# Shaping a Helical Minibinder for a DNA-Binding Protein

The starting design was a 64-residue minibinder that laid two helices against its target, a DNA-binding protein. All structures and outcomes described here came from model predictions, not from experiments.

Target sequence: MERSRDWFDQAQGDLDHAKSDAERGFHEWSCFSSQQAAEKAVKAVFQRMGGEAWGHSVADLLAELSRHRPVPKDLHDAALELDKAYIPTRNPNAHPSGSPRTRYTQEEASRLINHADKTVRFCADLLA

Starting binder sequence: SLSIEEKEAVARKYMQIREVLIEAEEIVENSSDILSEEEQKELLTMLDDLEQAALEAARAMRSQ

Computed backbone of the complex, before any changes:
């Protein structure tokens, strides 16, 4: 049995979940999984560098990474969108009572999957 | 023998547990006045492992 799971393998798994959930019409789950994929991919880079990174904001993680490695601006912009799918004070499972909450569409899920894919690829290049 | 709706409801409960764990992480991160760096890292590692376990349980419930 594996005694630990590397952050990058988890990121790839989360990206697979994002794609599968979008195909099944579970757009909120897809957007959540996209943010998780990007978050874990960046944490994998920090672990390779001998550091640790905590927190769930992809934008904050990339801002800290940029102090050590060049990070393209479009990835930072993508992270801001991904972080909207991960607002801890909002319940993505909120019941449908008509309360004010954001619902995700297929187009939004596809866009966030693309954002996560670009972030994961960037991190993979840094880990190579 | 759970219905699709019952499985989804259980999965959402696991995700609610995950939200509470994230709130605990934020408290630990902001407690450097009473926790050493070693204590913070140890607690954050434990909370992160529990978060991942809750996510995996939610996903397993949704897949059957």
């Amino acid at each position: 049995m594996e005694r630990s799971r590397d952050w990058f393998d988890q990121a790839q798994g989360d990206l697979d979940h994002a794609k599968s959930d979008a195909e099944r019409g579970f757009h909120e789950w897809s957007c959540f999984s996209s943010q998780q994929a990007a978050e874990k991919a960046v944490k994998a880079v920090f672990q390779r560098m001998g550091g640790e990174a905590w927190g769930h904001s992809v934008a904050d993680l990339l801002a800290e990474l940029s102090r050590h490695r060049p990070v393209p601006k479009d990835l930072h912009d993508a992270a801001l969108e991904l972080d909207k799918a991960y607002i801890p004070t909002r319940n993505p499972n909120a019941h449908p009572s008509g309360s004010p909450r954001t619902r995700y569409t297929q187009e939004e899920a596809s866009r966030l999957i693309n954002h996560a894919d670009k972030t994961v690829r960037f991190c993979a290049d840094l880990l190579a | 023998s759970l219905s699709i709706e019952e499985k989804e409801a259980v999965a959402r409960k696991y995700m609610q547990i995950r939200e509470v764990l994230i709130e605990a992480e934020e408290i630990v991160e902001n407690s450097s006045d009473i926790l050493s760096e070693e204590e913070q890292k140890e607690l954050l590692t434990m909370l992160d492992d529990l978060e991942q376990a809750a996510l995996e349980a939610a996903r397993a419930m949704r897949s059957q």

On binder helix 1, M15 rested against target W29 and F32, R18 touched F32, and E25 hydrogen-bonded to target H56. On helix 2, L44 met target W54, D48 lay against target W7, and R59 formed a salt bridge with target D14.

Each variant was compared with the reference, the best design up to that point, beginning with this one. All replacements were in the binder.

## 1. A58G

A58G, placed in the reference, shifted predicted binding unfavorably. Both alanine and glycine at this helix 2 position only grazed target W29. However, the binder moved, gaining some contacts while losing others with target N93, Q36 and W7. Glycine favors helices less than alanine does, which may have unsettled the fit. The reference was kept.

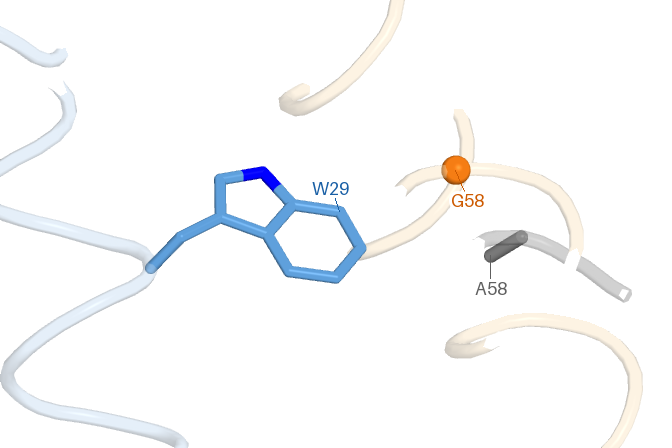
A58G beside target W29, with the old side chain gray, the new one orange and target residues blue. Throughout, dashed lines are the polar contacts of just the one model drawn; the text goes by what most predictions agree on, which may be fewer bonds.

## 2. M15F and E19G

The variant with M15F and E19G, both on helix 1, was predicted to be the stronger binder. F15 kept methionine's partners, target W29 and F32, while G19 gave up glutamate's contact with target N91. The binder shifted, bringing its A11 against W29 and its Y14 against both rings. Phenylalanine plausibly suited this aromatic patch, although neither replacement was tested alone. This variant became the reference.

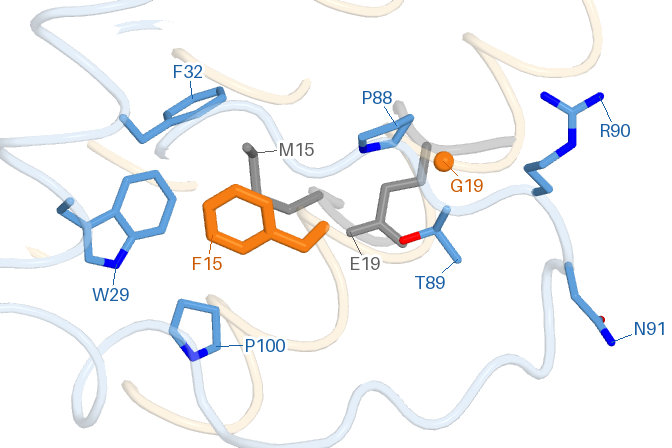
M15F and E19G near target W29, F32, T89 and N91.

## 3. F15Y and E25I

With F15Y and E25I, predicted affinity declined sharply. No reliable binding arrangement emerged, so the new contacts were unknown. Tyrosine added a hydroxyl where F15 had nestled against target W29 and F32, and isoleucine could not reproduce E25's hydrogen bond to target H56. Either could have been responsible, and neither was kept.

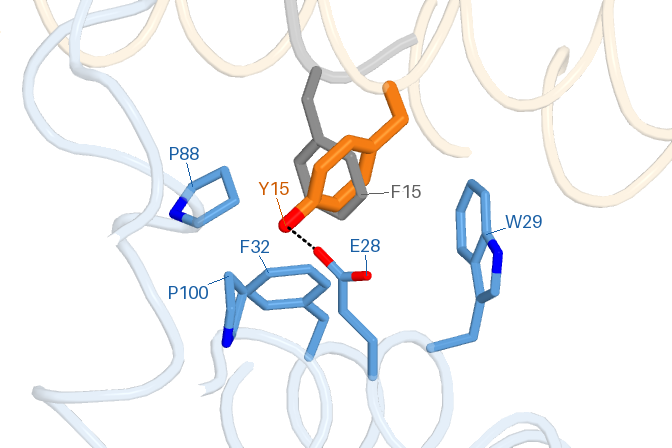
F15Y near target E28, W29 and F32.

## 4. R18Y

Modelled engagement of the target waned greatly with R18Y. On helix 1, arginine had lain against target F32 and Y86, whereas the tyrosine variant could not be placed with confidence. A broad, rigid ring may not have fitted where a flexible chain did. Aromatic neighbors alone were thus a poor reason to expect an aromatic residue to fit. R18 stayed.

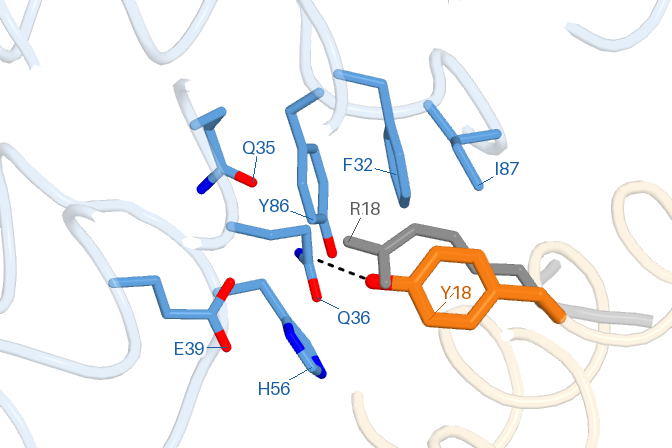
R18Y among target F32, Q36, H56 and Y86.

## 5. A11T

The complex bearing A11T was predicted to be tighter than the reference complex. On helix 1, threonine preserved alanine's contact with target W29 and added a hydrogen bond to it. Binder L55 also settled against W29, although I22 lost touch with target P88. Threonine offers both a methyl and a hydroxyl, which probably suited tryptophan's nonpolar face and polar NH. T11 was carried forward.

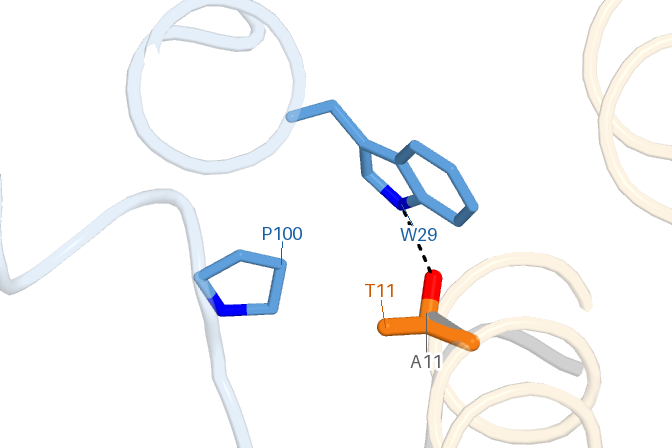
A11T beside target W29 and P100.

## 6. R12V

R12V left predicted binding about where it was. By this stage, arginine at this helix 1 position had no lasting contact with the target, and valine made none either. That likely explained why so different a side chain mattered so little. The reference retained R12.

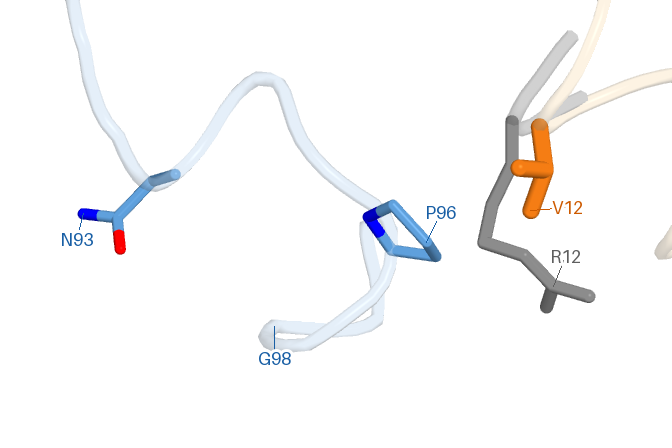
R12V near target N93, P96 and G98.

## 7. R12Y, I22T and D49N

The variant combining R12Y, I22T and D49N was the weaker binder in the prediction. Y12 reached target P96 and hydrogen-bonded to the backbone of target A94. On helix 1, T22 exchanged isoleucine's nonpolar contacts with target H56 and Y86 for a hydrogen bond to Y86. On helix 2, neutral N49 lost the salt bridge to target R3, though it also removed a like-charge approach to target D6. The losses may have outweighed the gains, and the variant was set aside.

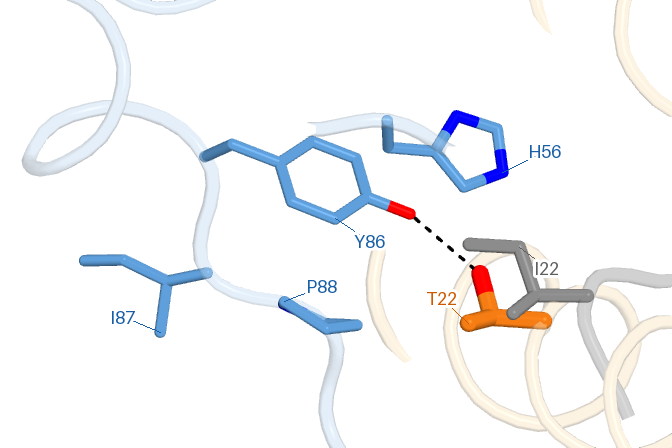
I22T near target H56, Y86 and P88.

## 8. Y14V, E25G and L44E

Y14V, E25G and L44E together brought a steep decline in computed affinity. The model found no dependable complex. Previously, binder Y14 had covered target W29 and F32, E25 had hydrogen-bonded to target H56, and L44 had rested on target W54. Shrinking the first two and charging the third put separate patches at risk simultaneously, so the cause could not be isolated. None was retained.

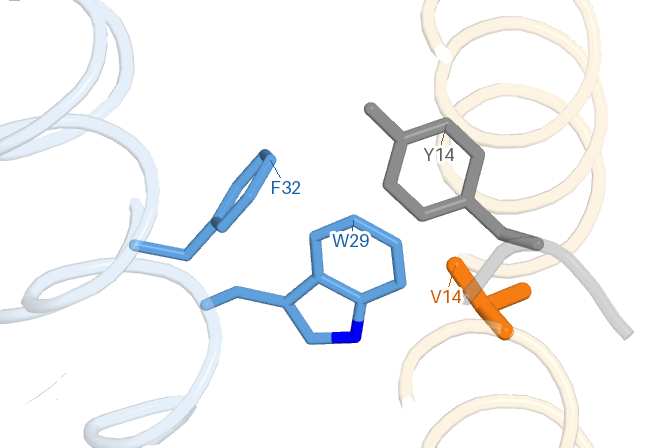
Y14V beside target W29 and F32.

## 9. E29D

Predicted engagement persisted essentially unchanged with E29D. Glutamate on helix 1 had only brushed target W54, and the shorter aspartate made no steady contact. Losing so marginal an interaction apparently cost little. The reference stood.

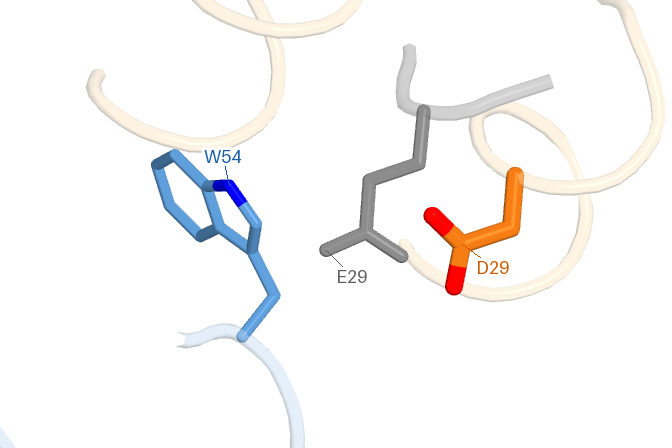
E29D near target W54.

## 10. K41R, D48E and R62M

With K41R, D48E and R62M, all on helix 2, the modelled complex was likely tighter. R41 preserved the salt bridge to target E52 and also reached target W54. E48 kept aspartate's salt bridge to target R3 and its contact with W7, and likewise extended to W54.

M62 removed a positive charge near target R24 and formed a hydrogen bond with that residue through backbone. It also touched target F26 while staying against W29. Longer reach and reduced repulsion were both plausible contributors, but their shares were unresolved. All three replacements entered the reference.

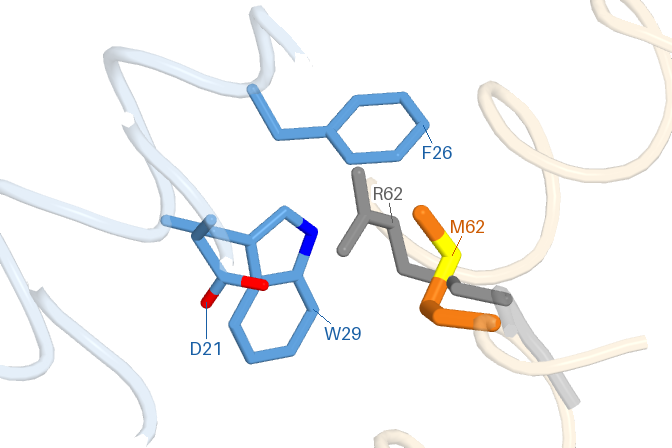
R62M near target D21, F26 and W29.

## 11. E25D, E29R and S63A

E25D, E29R and S63A together left expected binding roughly in place. D25 still touched target H56 but lost the hydrogen bond, while binder E51 gained one to that histidine. R29 leaned on target W54, and A63, like serine before it, only skimmed target R24. These exchanges may have balanced out. The reference was unchanged.

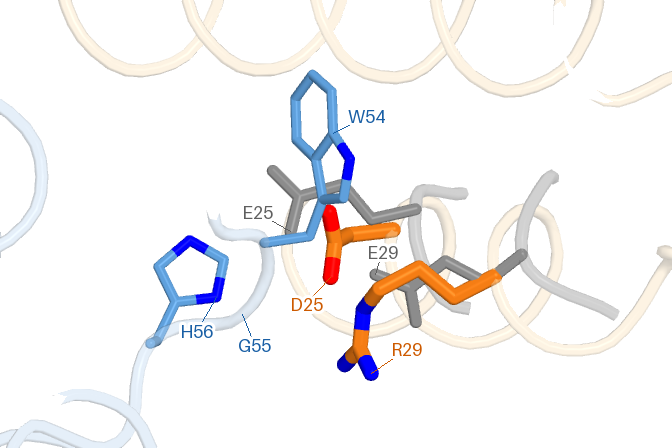
E25D and E29R near target W54, G55 and H56.

## 12. R41K, E48P and R59Y

Built from the reference, the variant with R41K, E48P and R59Y was predicted to bind more weakly. K41 lost the salt bridge to target E52, P48 lost the one to target R3, and both left target W54. Y59 hydrogen-bonded to target D14 and S33 but lacked arginine's charge. Lost charge pairing, along with proline's tendency to disrupt helices, could account for the result. The variant was dropped.

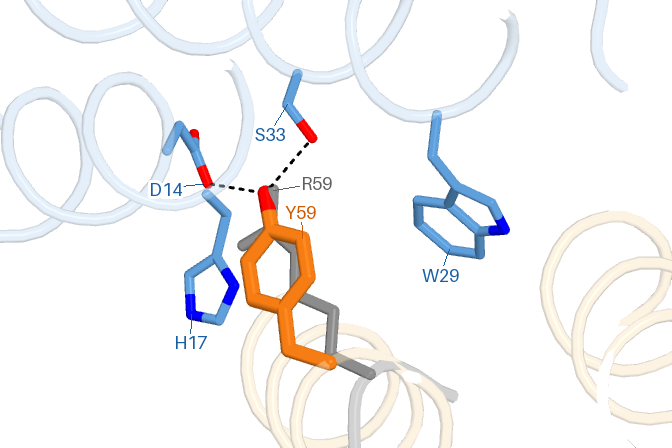
R59Y among target D14, H17, W29 and S33.

## 13. K7Q and E25R

Predicted affinity fell far below the reference with K7Q and E25R. On helix 1, Q7 removed a like charge near target R24 and touched target F26. R25, however, lost the hydrogen bond and close contact with target H56, and binder F15 slipped off target W29. Charge reversal at position 25 seemed the likelier cause, though it was not isolated. Neither replacement was kept.

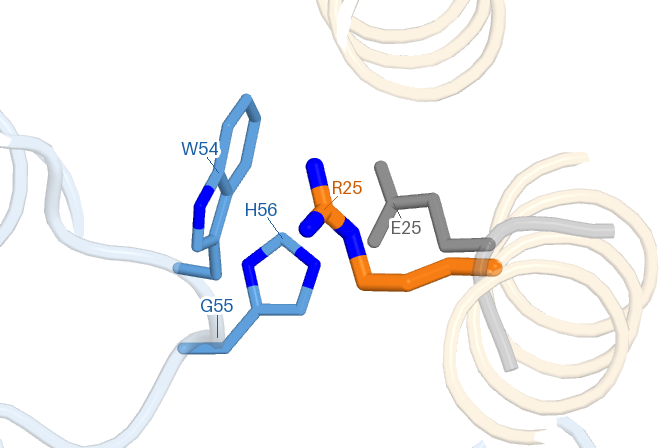
E25R near target W54, G55 and H56.

## 14. L44H and R59L

With L44H and R59L, computed engagement waned drastically. H44 still lay against target W54, although binder E48 no longer did. L59 touched target H17 and W29 but could supply neither the salt bridge to D14 nor the hydrogen bond to S33. Leaving these polar target groups without their partner may have been costly. The reference held.

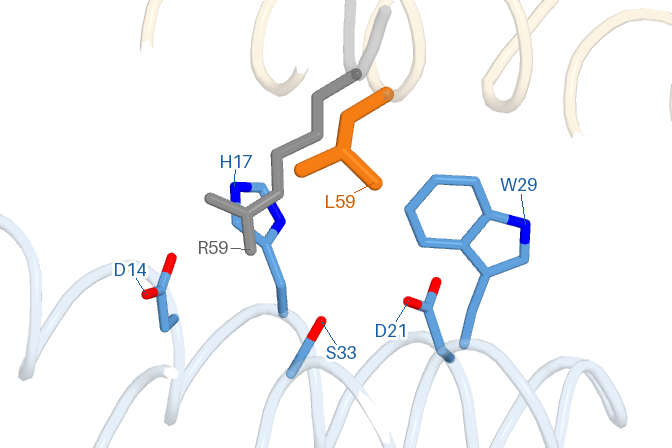
R59L among target D14, H17, W29 and S33.

## 15. L44M, L55K and R59H

The complex bearing L44M, L55K and R59H was predicted to be about as tight as the reference complex. M44 maintained contact with target W54. H59 gave up target D14 and hydrogen-bonded to target D21 instead. Nearby on helix 2, K55 took over the D14 salt bridge while lying against target W29 and F32. This suggested that the positive charge could come from another position, which may have offset the loss of arginine. The variant was not adopted.

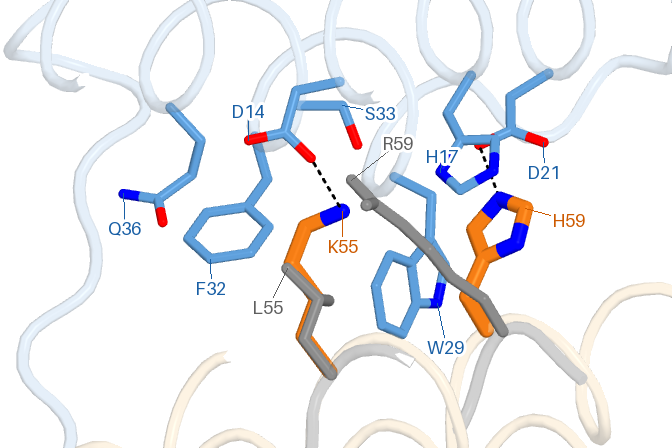
L55K and R59H near target D14, D21, W29 and F32.

## 16. Y14F, R18T and M62H

Y14F, R18T and M62H shifted predicted binding very unfavorably. The binder moved, F14 and T18 made no lasting target contacts, and binder T11 lost its hold on target W29. H62 stayed against target F26 and W29 and hydrogen-bonded to D21. Helix 1's retreat from the aromatic patch offered a likely explanation, without implicating a single replacement. The variant was discarded.

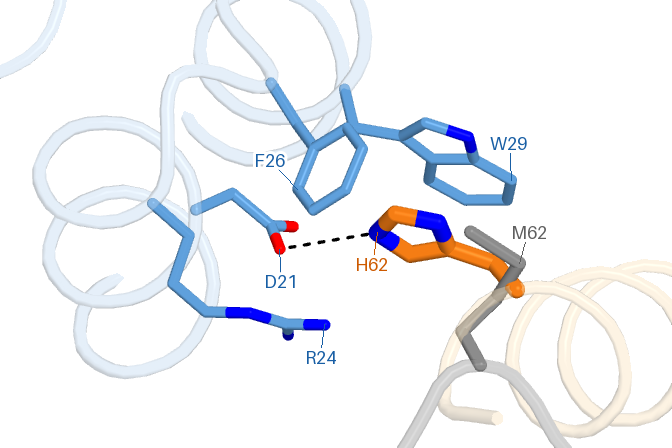
M62H near target D21, R24, F26 and W29.

## The final design and what the target favored

The best design was variant 10, carrying A11T, M15F, E19G, K41R, D48E and R62M. Its interface was modelled confidently, and its predicted binding far surpassed that of the start.

Final binder sequence: SLSIEEKEAVTRKYFQIRGVLIEAEEIVENSSDILSEEEQRELLTMLEDLEQAALEAARAMMSQ

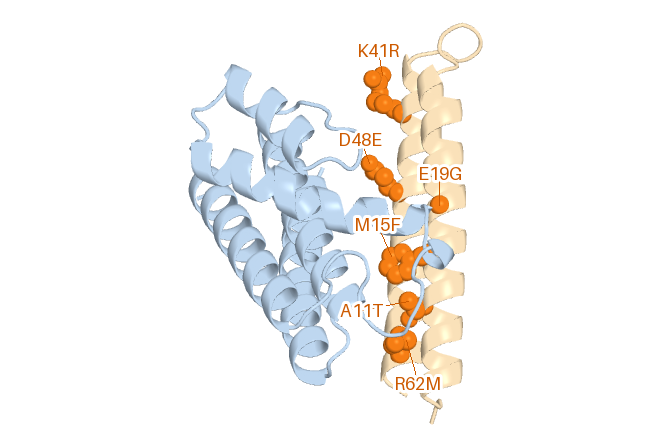
The final complex, with the target pale blue, the binder pale orange and side chains that differ from the start as orange spheres.

Above all, the predictions favored covering target W29 and F32. Binder Y14 and F15 supplied aromatic rings, T11 added a hydrogen bond to W29, and flexible R18 lay along F32. L55, A58 and uncharged M62 surrounded W29 from helix 2. Further along, the favored design placed nonpolar I22 and acidic E25 at target H56, and nonpolar L44 at target W54.

The predictions also favored complementary charges: binder R41 for target E52, E48 and D49 for target R3, and a positive side chain, R59 or perhaps K55, for target D14. Positions 12 and 29 appeared more forgiving.

They argued against tyrosine at 18 and glycine at 58. Less conclusively, because these replacements came in combinations, they disfavored losing the acid at 25, altering Y14 or F15, introducing proline at 48, and leaving target D14 without a positive partner.